Client: The target is an ArsR/SmtB family transcription factor from Halobacteria, with this sequence: MAQTHPPQRPDKTRAGPEETIQATELVALLDDEHAREIITAISEEAKAAREIVTECNSSRPTVYRRLNRLQEAGLVTTAMRYDSDGHHCKTFRLRYDSASIRLGADGLCCTVEASDS

The starting minibinder is: PKLKVTLLAENGDTITIDPGQLEITLPDGTVITKEKNIQRVLRAFLKADEEGSPELEVEDLEQ

Structure prediction before any mutation:
């Protein structure tokens, strides 16, 4: 499991685990039709997981697993949405407007861009 | 905000992906919409990365 922390111990180099997005994982997620359905579902606005499940042809557990992978990859972030019953529900949204993946001599590199405003 | 993903090869080739309706546009202008062909392109990127090659080779695609 990729984690962020000061590199105080010998570790293997991973492409971008402390970066914003791991390029290899992003490509693998784009290859995954369930992940693509989720990205489509939240491309216009943030949505709760139950709303995303309604819009996908994927099972609830599959949607949750892919949301977690998208979040761990840095592509999706969460916020709490307050409902009128006093309950909070977690919503998921795309963190960036664009991502560029470059194939170079050292492998895949990912750069991300968010809207300035 | 709509996510736009651009895949770039070091040799100047670019691949543009629209995640809302996944289409890949190759450097020669060919638009790929068939799921199997899309997977082939994405897997070619992963293979090139795994092999350390800066070259992106896309095999013959089905129509």
């Amino acid at each position: 499991m990729a984690q962020t922390h000061p590199p105080q111990r010998p570790d293997k180099t991973r492409a971008g685990p402390e970066e914003t997005i791991q390029a290899t994982e992003l490509v693998a997620l784009l290859d995954d039709e369930h992940a693509r359905e989720i990205i489509t579902a939240i491309s216009e606005e943030a949505k709760a997981a139950r709303e995303i499940v309604t819009e996908c042809n994927s099972s609830r557990p599959t949607v949750y697993r892919r949301l977690n992978r998208l979040q761990e990859a840095g592509l999706v972030t969460t916020a709490m949405r307050y409902d009128s019953d006093g309950h909070h529900c977690k919503t998921f949204r795309l963190r960036y407007d664009s991502a560029s993946i470059r194939l170079g001599a050292d492998g895949l590199c990912c750069t991300v861009e968010a809207s300035d405003s | 905000p709509k996510l736009k993903v651009t895949l770039l090869a070091e040799n100047g080739d670019t691949i543009t992906i629209d995640p809302g309706q996944l289409e890949i546009t190759l450097p020669d202008g060919t638009v790929i919409t068939k799921e199997k062909n899309i997977q082939r392109v994405l897997r070619a990127f992963l293979k090139a990365d795994e092999e350390g090659s800066p070259e992106l080779e896309v095999e013959d695609l089905e129509q």

Consultant: All the structures and outcomes we discuss are model predictions, untested by experiment.

Client: What happens with G20->D and E55->Q in the binder?

Consultant: The ranking is essentially unchanged. The starting design has no reliable docked position to compare with, and both new loop residues only graze the target, D20 at T40 and S43, and Q55 at L103. The starting design remains the baseline.

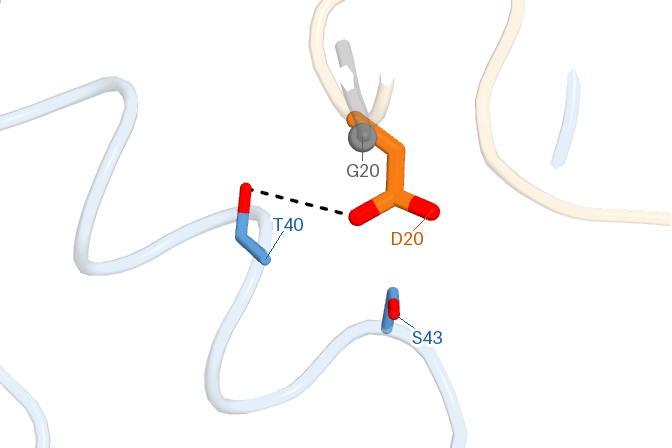
G20->D with target T40 and S43; in all close-ups the old side chain is gray, the new one orange and the target's residues blue. Each close-up shows one of several predicted models, with close polar atoms joined by dashes; only those that persist from model to model count as bonds in the text.

Client: What about Q39->E, in the binder's helix?

Consultant: It ranks far better, and the binder now has a defined pose. E39 lies against target R36 and forms a salt bridge with it, which neutral glutamine cannot do. The target's acidic D31 and E33 are also close, but attraction to the arginine seems to outweigh their repulsion. This variant becomes the baseline.

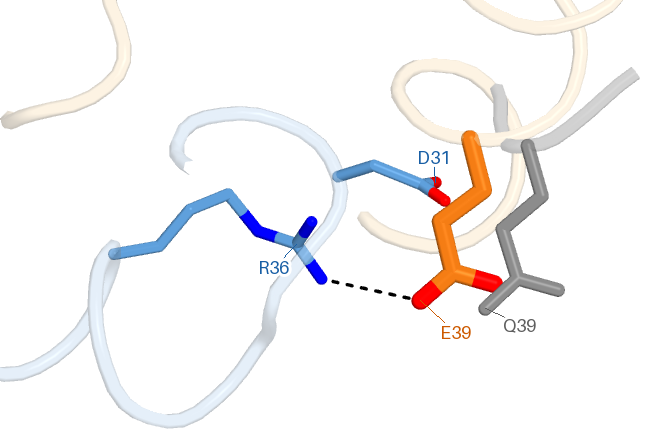
Q39->E with target D31 and R36.

Client: And L3->F together with E39->Q?

Consultant: That is a large predicted loss. Binder L3 rested on target S98 and E39 paired with target R36, but now the pose is uncertain again. Removing the charge could be enough to explain this, so we learn little about phenylalanine at position 3.

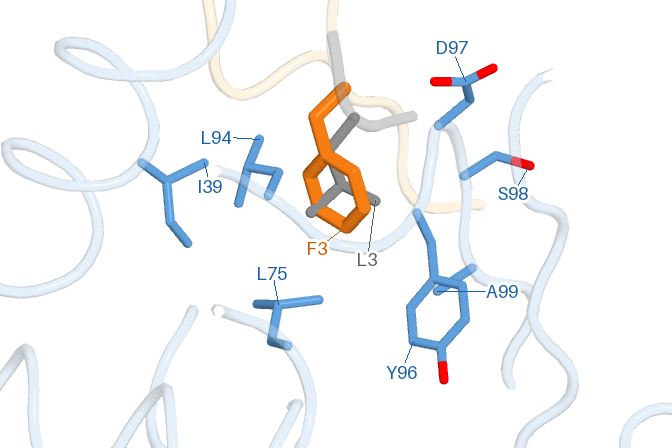
L3->F with target I39, L75, L94 and Y96 through A99.

Client: How does F45->L fare?

Consultant: Predicted affinity is much lower. From the binder's helix, F45 covers a hydrophobic patch made of target I101, L103 and L108. With the smaller leucine, the model finds no dependable placement, suggesting that this baseline relies on the ring's coverage.

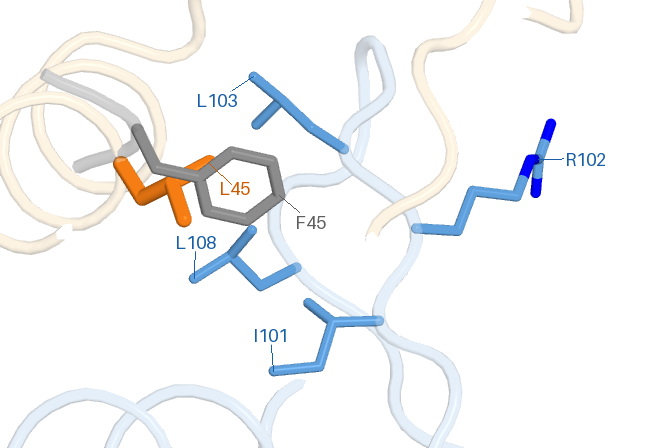
F45->L with target I101, R102, L103 and L108.

Client: What do K2->P and D18->Y do?

Consultant: Together they rank better and become the baseline. Binder K2 brushed target S43, E44, Y96 and D97, whereas P2 brushes only D97. Position 18, on the binder's second strand, has no lasting target contact either way. Elsewhere, binder P19 leaves target I39, and binder E35 nears the like-charged target E33. These contacts don't explain the gain, and neither mutation can be credited alone.

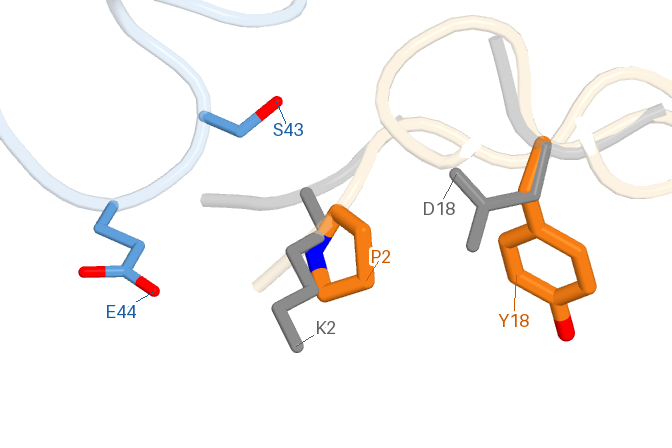
K2->P and D18->Y with target S43 and E44.

Client: What does F45->L do on this new baseline?

Consultant: It ranks far worse here too. L45 keeps target L103 but loses I101 and L108, and binder D49 comes away from target L103. Binder L3 and V5 pick up contacts along the target's strand, apparently too little to make up for the uncovered patch.

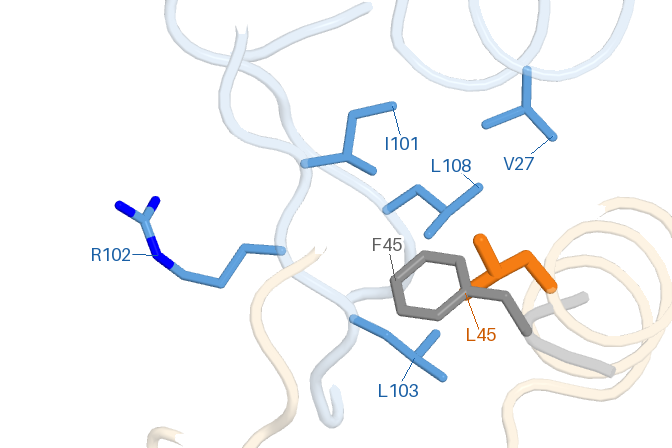
F45->L with target V27, I101, R102, L103 and L108.

Client: How about L8->D, on the binder's first strand?

Consultant: Predicted affinity is lower. Both residues make backbone hydrogen bonds with target I101 and L103 and lie against R102, and aspartate even adds a hydrogen bond to target S100. The contacts show no obvious penalty, though aspartate is generally a poor strand former and costly to shield from water.

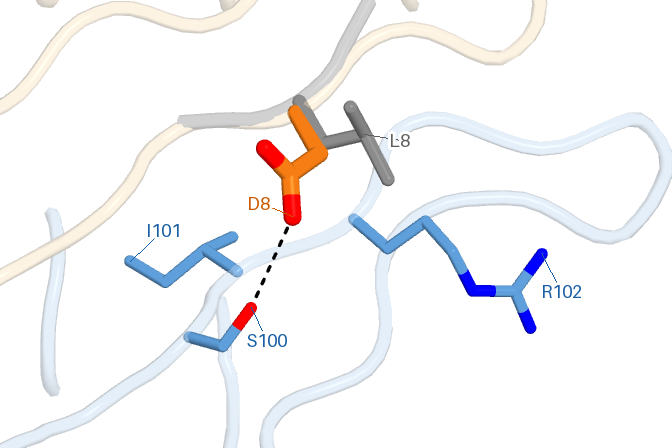
L8->D with target S100, I101 and R102.

Client: What if E10->L is combined with L42->R?

Consultant: The pair ranks worse. In its loop, binder L10 keeps the glutamate's contact with target L103 and adds G104. In the binder's helix, L42 sat against target V27, L30 and D31, while R42 reaches V27 and A28 instead. A long, charged side chain may fit that largely nonpolar spot poorly, but the two effects aren't separated.

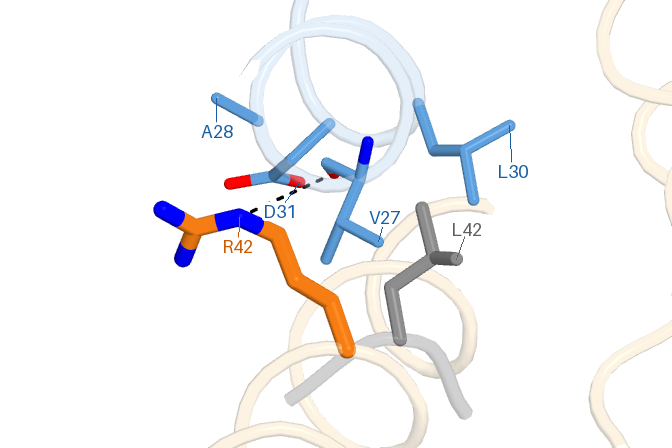
L42->R with target V27, A28, L30 and D31.

Client: And L22->N with F45->L?

Consultant: This is a predicted gain, and it becomes the baseline. Position 22, on the binder's third strand, only skims target R36 before and after. L45 keeps target L108 but gives up I101 and L103, while binder V5 gains target I101 and binder L3 gains target L94.

F45->L alone ranks far worse on the same baseline, so L22->N makes the difference in this pairing, although its own contacts don't show why. The best side chain at position 45 evidently depends on the rest of the binder.

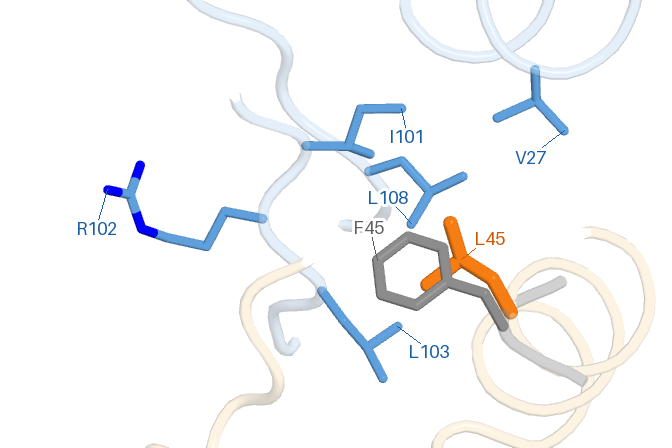
F45->L with target V27, I101, R102, L103 and L108.

Client: What comes of L7->V and D49->W?

Consultant: A large predicted loss. Binder V7 still meets target I101, as leucine did. On the helix, W49 keeps the aspartate's contact with target L108 and extends to T24 and G107. However, binder L3, K4 and I38 lose their packing on target L75, S98 and R36, respectively. The bulky ring may shift the binder, or the shorter valine may fill its space less well.

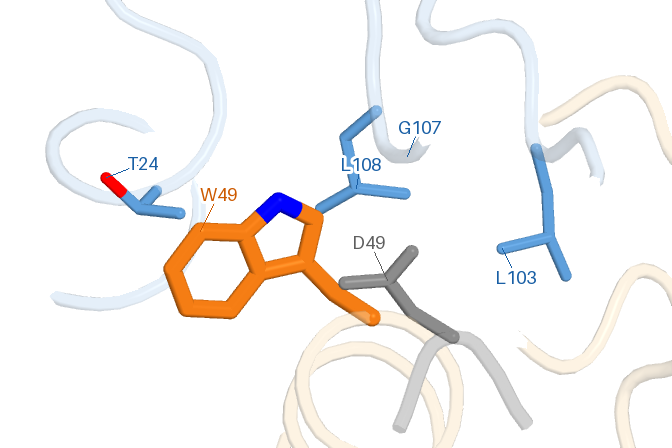
D49->W with target T24, L103, G107 and L108.

Client: How do V5->Y and L42->Y compare with the baseline?

Consultant: They rank far worse. On the binder's first strand, V5 fits against target L30 and I101, and tyrosine spreads further to L26, S98 and A99. Y42 has the same neighbours as leucine. Meanwhile binder L3 and K4 slip off target S98, and L3 also leaves target L75, which suggests crowding by one or both rings.

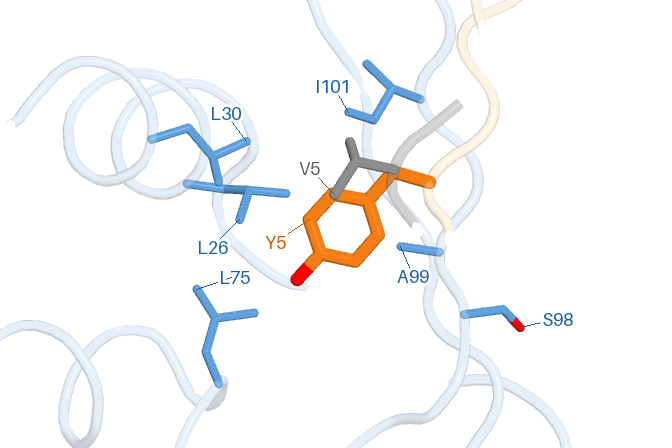
V5->Y with target L26, L30, L75, S98, A99 and I101.

Client: And V5->W by itself?

Consultant: Predicted affinity is again much lower. Tryptophan keeps target L30 and reaches L26, L75, S98 and A99, but loses I101. Binder L3 and K4 lose the same contacts as in the tyrosine variant. With only one mutation here, the case is stronger that a large ring at position 5 displaces its neighbours, even while touching more of the target.

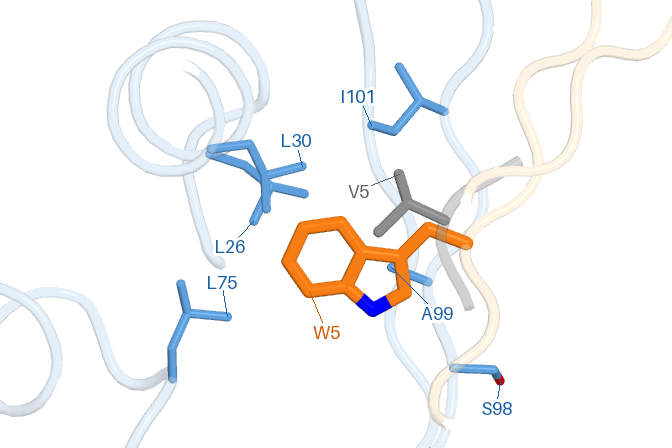
V5->W with target L26, L30, L75, S98, A99 and I101.

Client: What about E39->D with L42->F?

Consultant: This variant ranks far worse. Binder D39 retains the salt bridge to target R36, and F42 still lies on target V27, L30 and D31. But binder L8 loses its backbone hydrogen bond with target L103, and binder L3 leaves target L94. The larger ring may disturb the strand pairing, though the shorter acid could contribute.

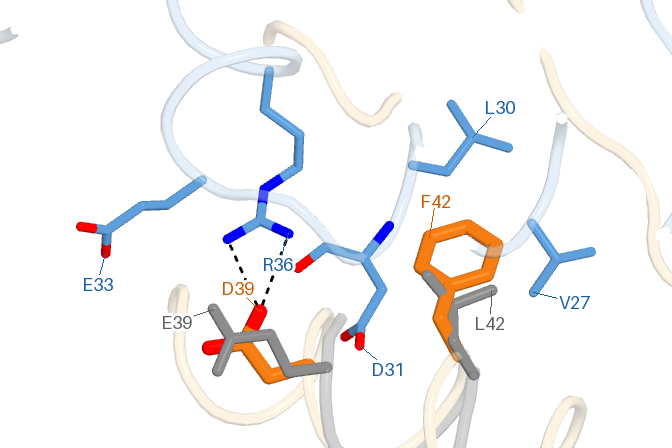
L42->F and E39->D with target V27, L30, D31, E33 and R36.

Client: Does E10->D change anything?

Consultant: Predicted affinity holds about level. Binder E10 has only glancing contact with target L103, G104 and A105, while D10 makes a backbone hydrogen bond with L103. That extra bond at the edge of the interface brings no clear benefit, so the baseline stays.

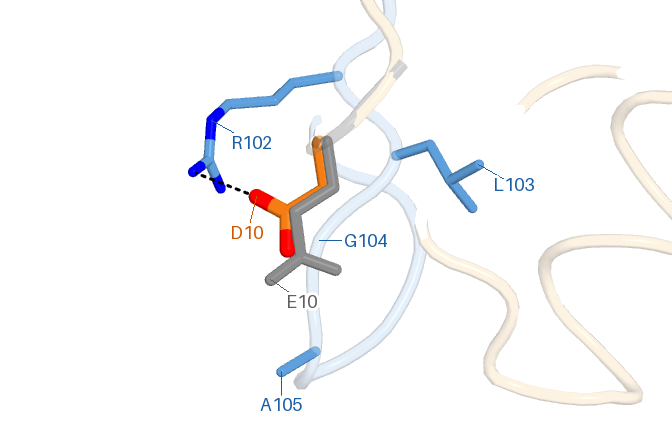
E10->D with target R102, L103, G104 and A105.

Client: What is the result of L8->H and L42->G?

Consultant: The predicted loss is large. Binder H8 preserves the backbone bonds to target I101 and L103 and the contact with R102. G42, with no side chain, loses target L30 and D31 and scarcely reaches V27. Lost packing and glycine's tendency to weaken helices are plausible causes, though histidine may share the blame.

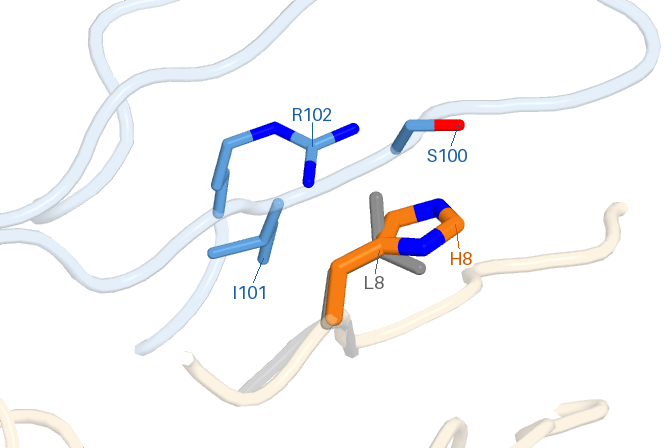
L8->H with target S100, I101 and R102.

Client: And K4->M with E39->D?

Consultant: They rank about the same, so neither is kept. Like lysine, binder M4 rests on target S98 and bonds through its backbone to D97 and A99. Binder D39 now lies against target D31 without the salt bridge to R36, while binder N22 gains a hydrogen bond to that arginine. The bridge from position 39 therefore seems dispensable in this setting. Tolerance of aspartate here also points to L42->F as the likelier problem in the earlier pair.

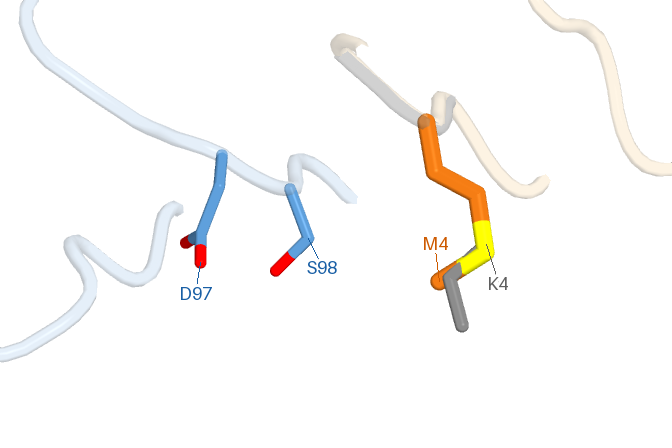
K4->M with target D97 and S98.

Client: How do L7->A and L45->M turn out?

Consultant: Predicted affinity is much lower. Binder A7 hardly reaches target I101, which leucine packed against. M45 trades target L108 for V27, I101 and L103, and binder K4, L8 and I38 lose packing on target S98, R102 and R36, respectively. A gap at position 7 would fit the earlier valine result, but both shortenings come with a second mutation.

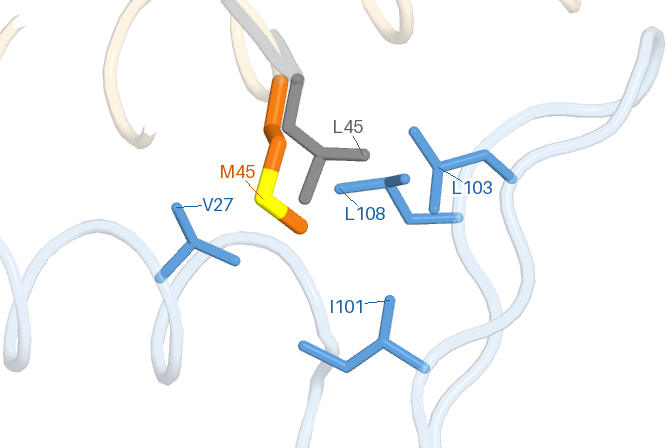
L45->M with target V27, I101, L103 and L108.

Client: What about G20->S and A48->V?

Consultant: The variant ranks far worse. Binder G20 makes a backbone hydrogen bond to target T40, and serine replaces it with simple packing. On the helix, V48 presses on target L103, which alanine only brushed. Binder L3, V5 and I38 lose target L94, I101 and R36, respectively. The loop may need glycine's flexibility, or valine may crowd the interface.

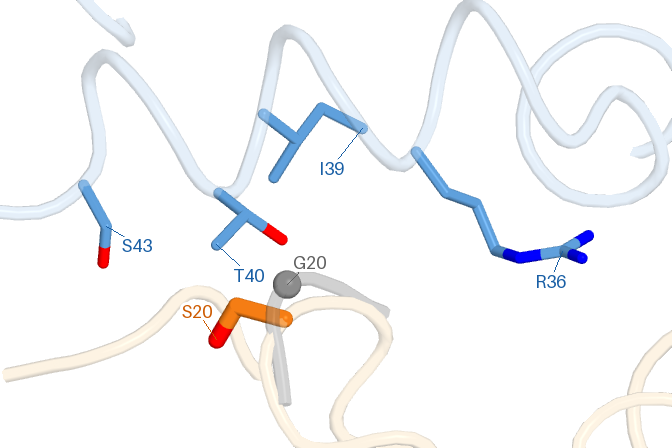
G20->S with target R36, I39, T40 and S43.

Client: Which design is best overall?

Consultant: The one carrying K2->P, D18->Y, L22->N, Q39->E and F45->L. It ranks far better than the start, and its predicted interface is confident. Its sequence is: PPLKVTLLAENGDTITIYPGQNEITLPDGTVITKEKNIERVLRALLKADEEGSPELEVEDLEQ

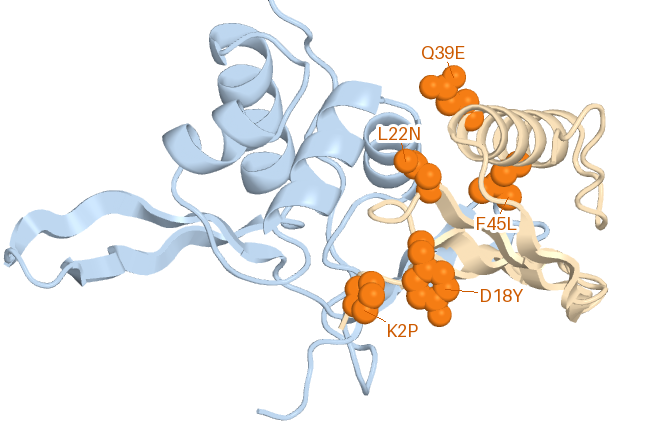
The final complex, with the target pale blue, the binder pale orange and side chains that differ from the start as orange spheres.

Client: So what does this target want from a binder?

Consultant: The predictions favor a strand that pairs with the target's own, with binder K4, T6 and L8 making backbone hydrogen bonds to target D97, A99, I101 and L103. Modest hydrophobic side chains accompany it: binder L3 on target L75, L94 and S98, V5 on target L30 and I101, and L7 on target I101.

The binder's helix supplies more nonpolar packing, with L42 on target V27, L30 and D31, L46 on target V27, and L45 on target L108. Leucine at 45 is favored only alongside N22; without that change, phenylalanine ranks far better. The predictions also favor an acid at binder position 39, where glutamate joins binder E35 in pairing with target R36, and a glycine at 20, whose backbone bonds to target T40.

They argue most directly against a large ring at binder position 5 and aspartate at 8. From paired mutations, and so less certainly, they also disfavor shortening L7, replacing L42 with a ring, arginine or glycine, and adding bulk at 20, 48 or 49. Extra local contacts often accompany a predicted loss when the existing packing is disturbed.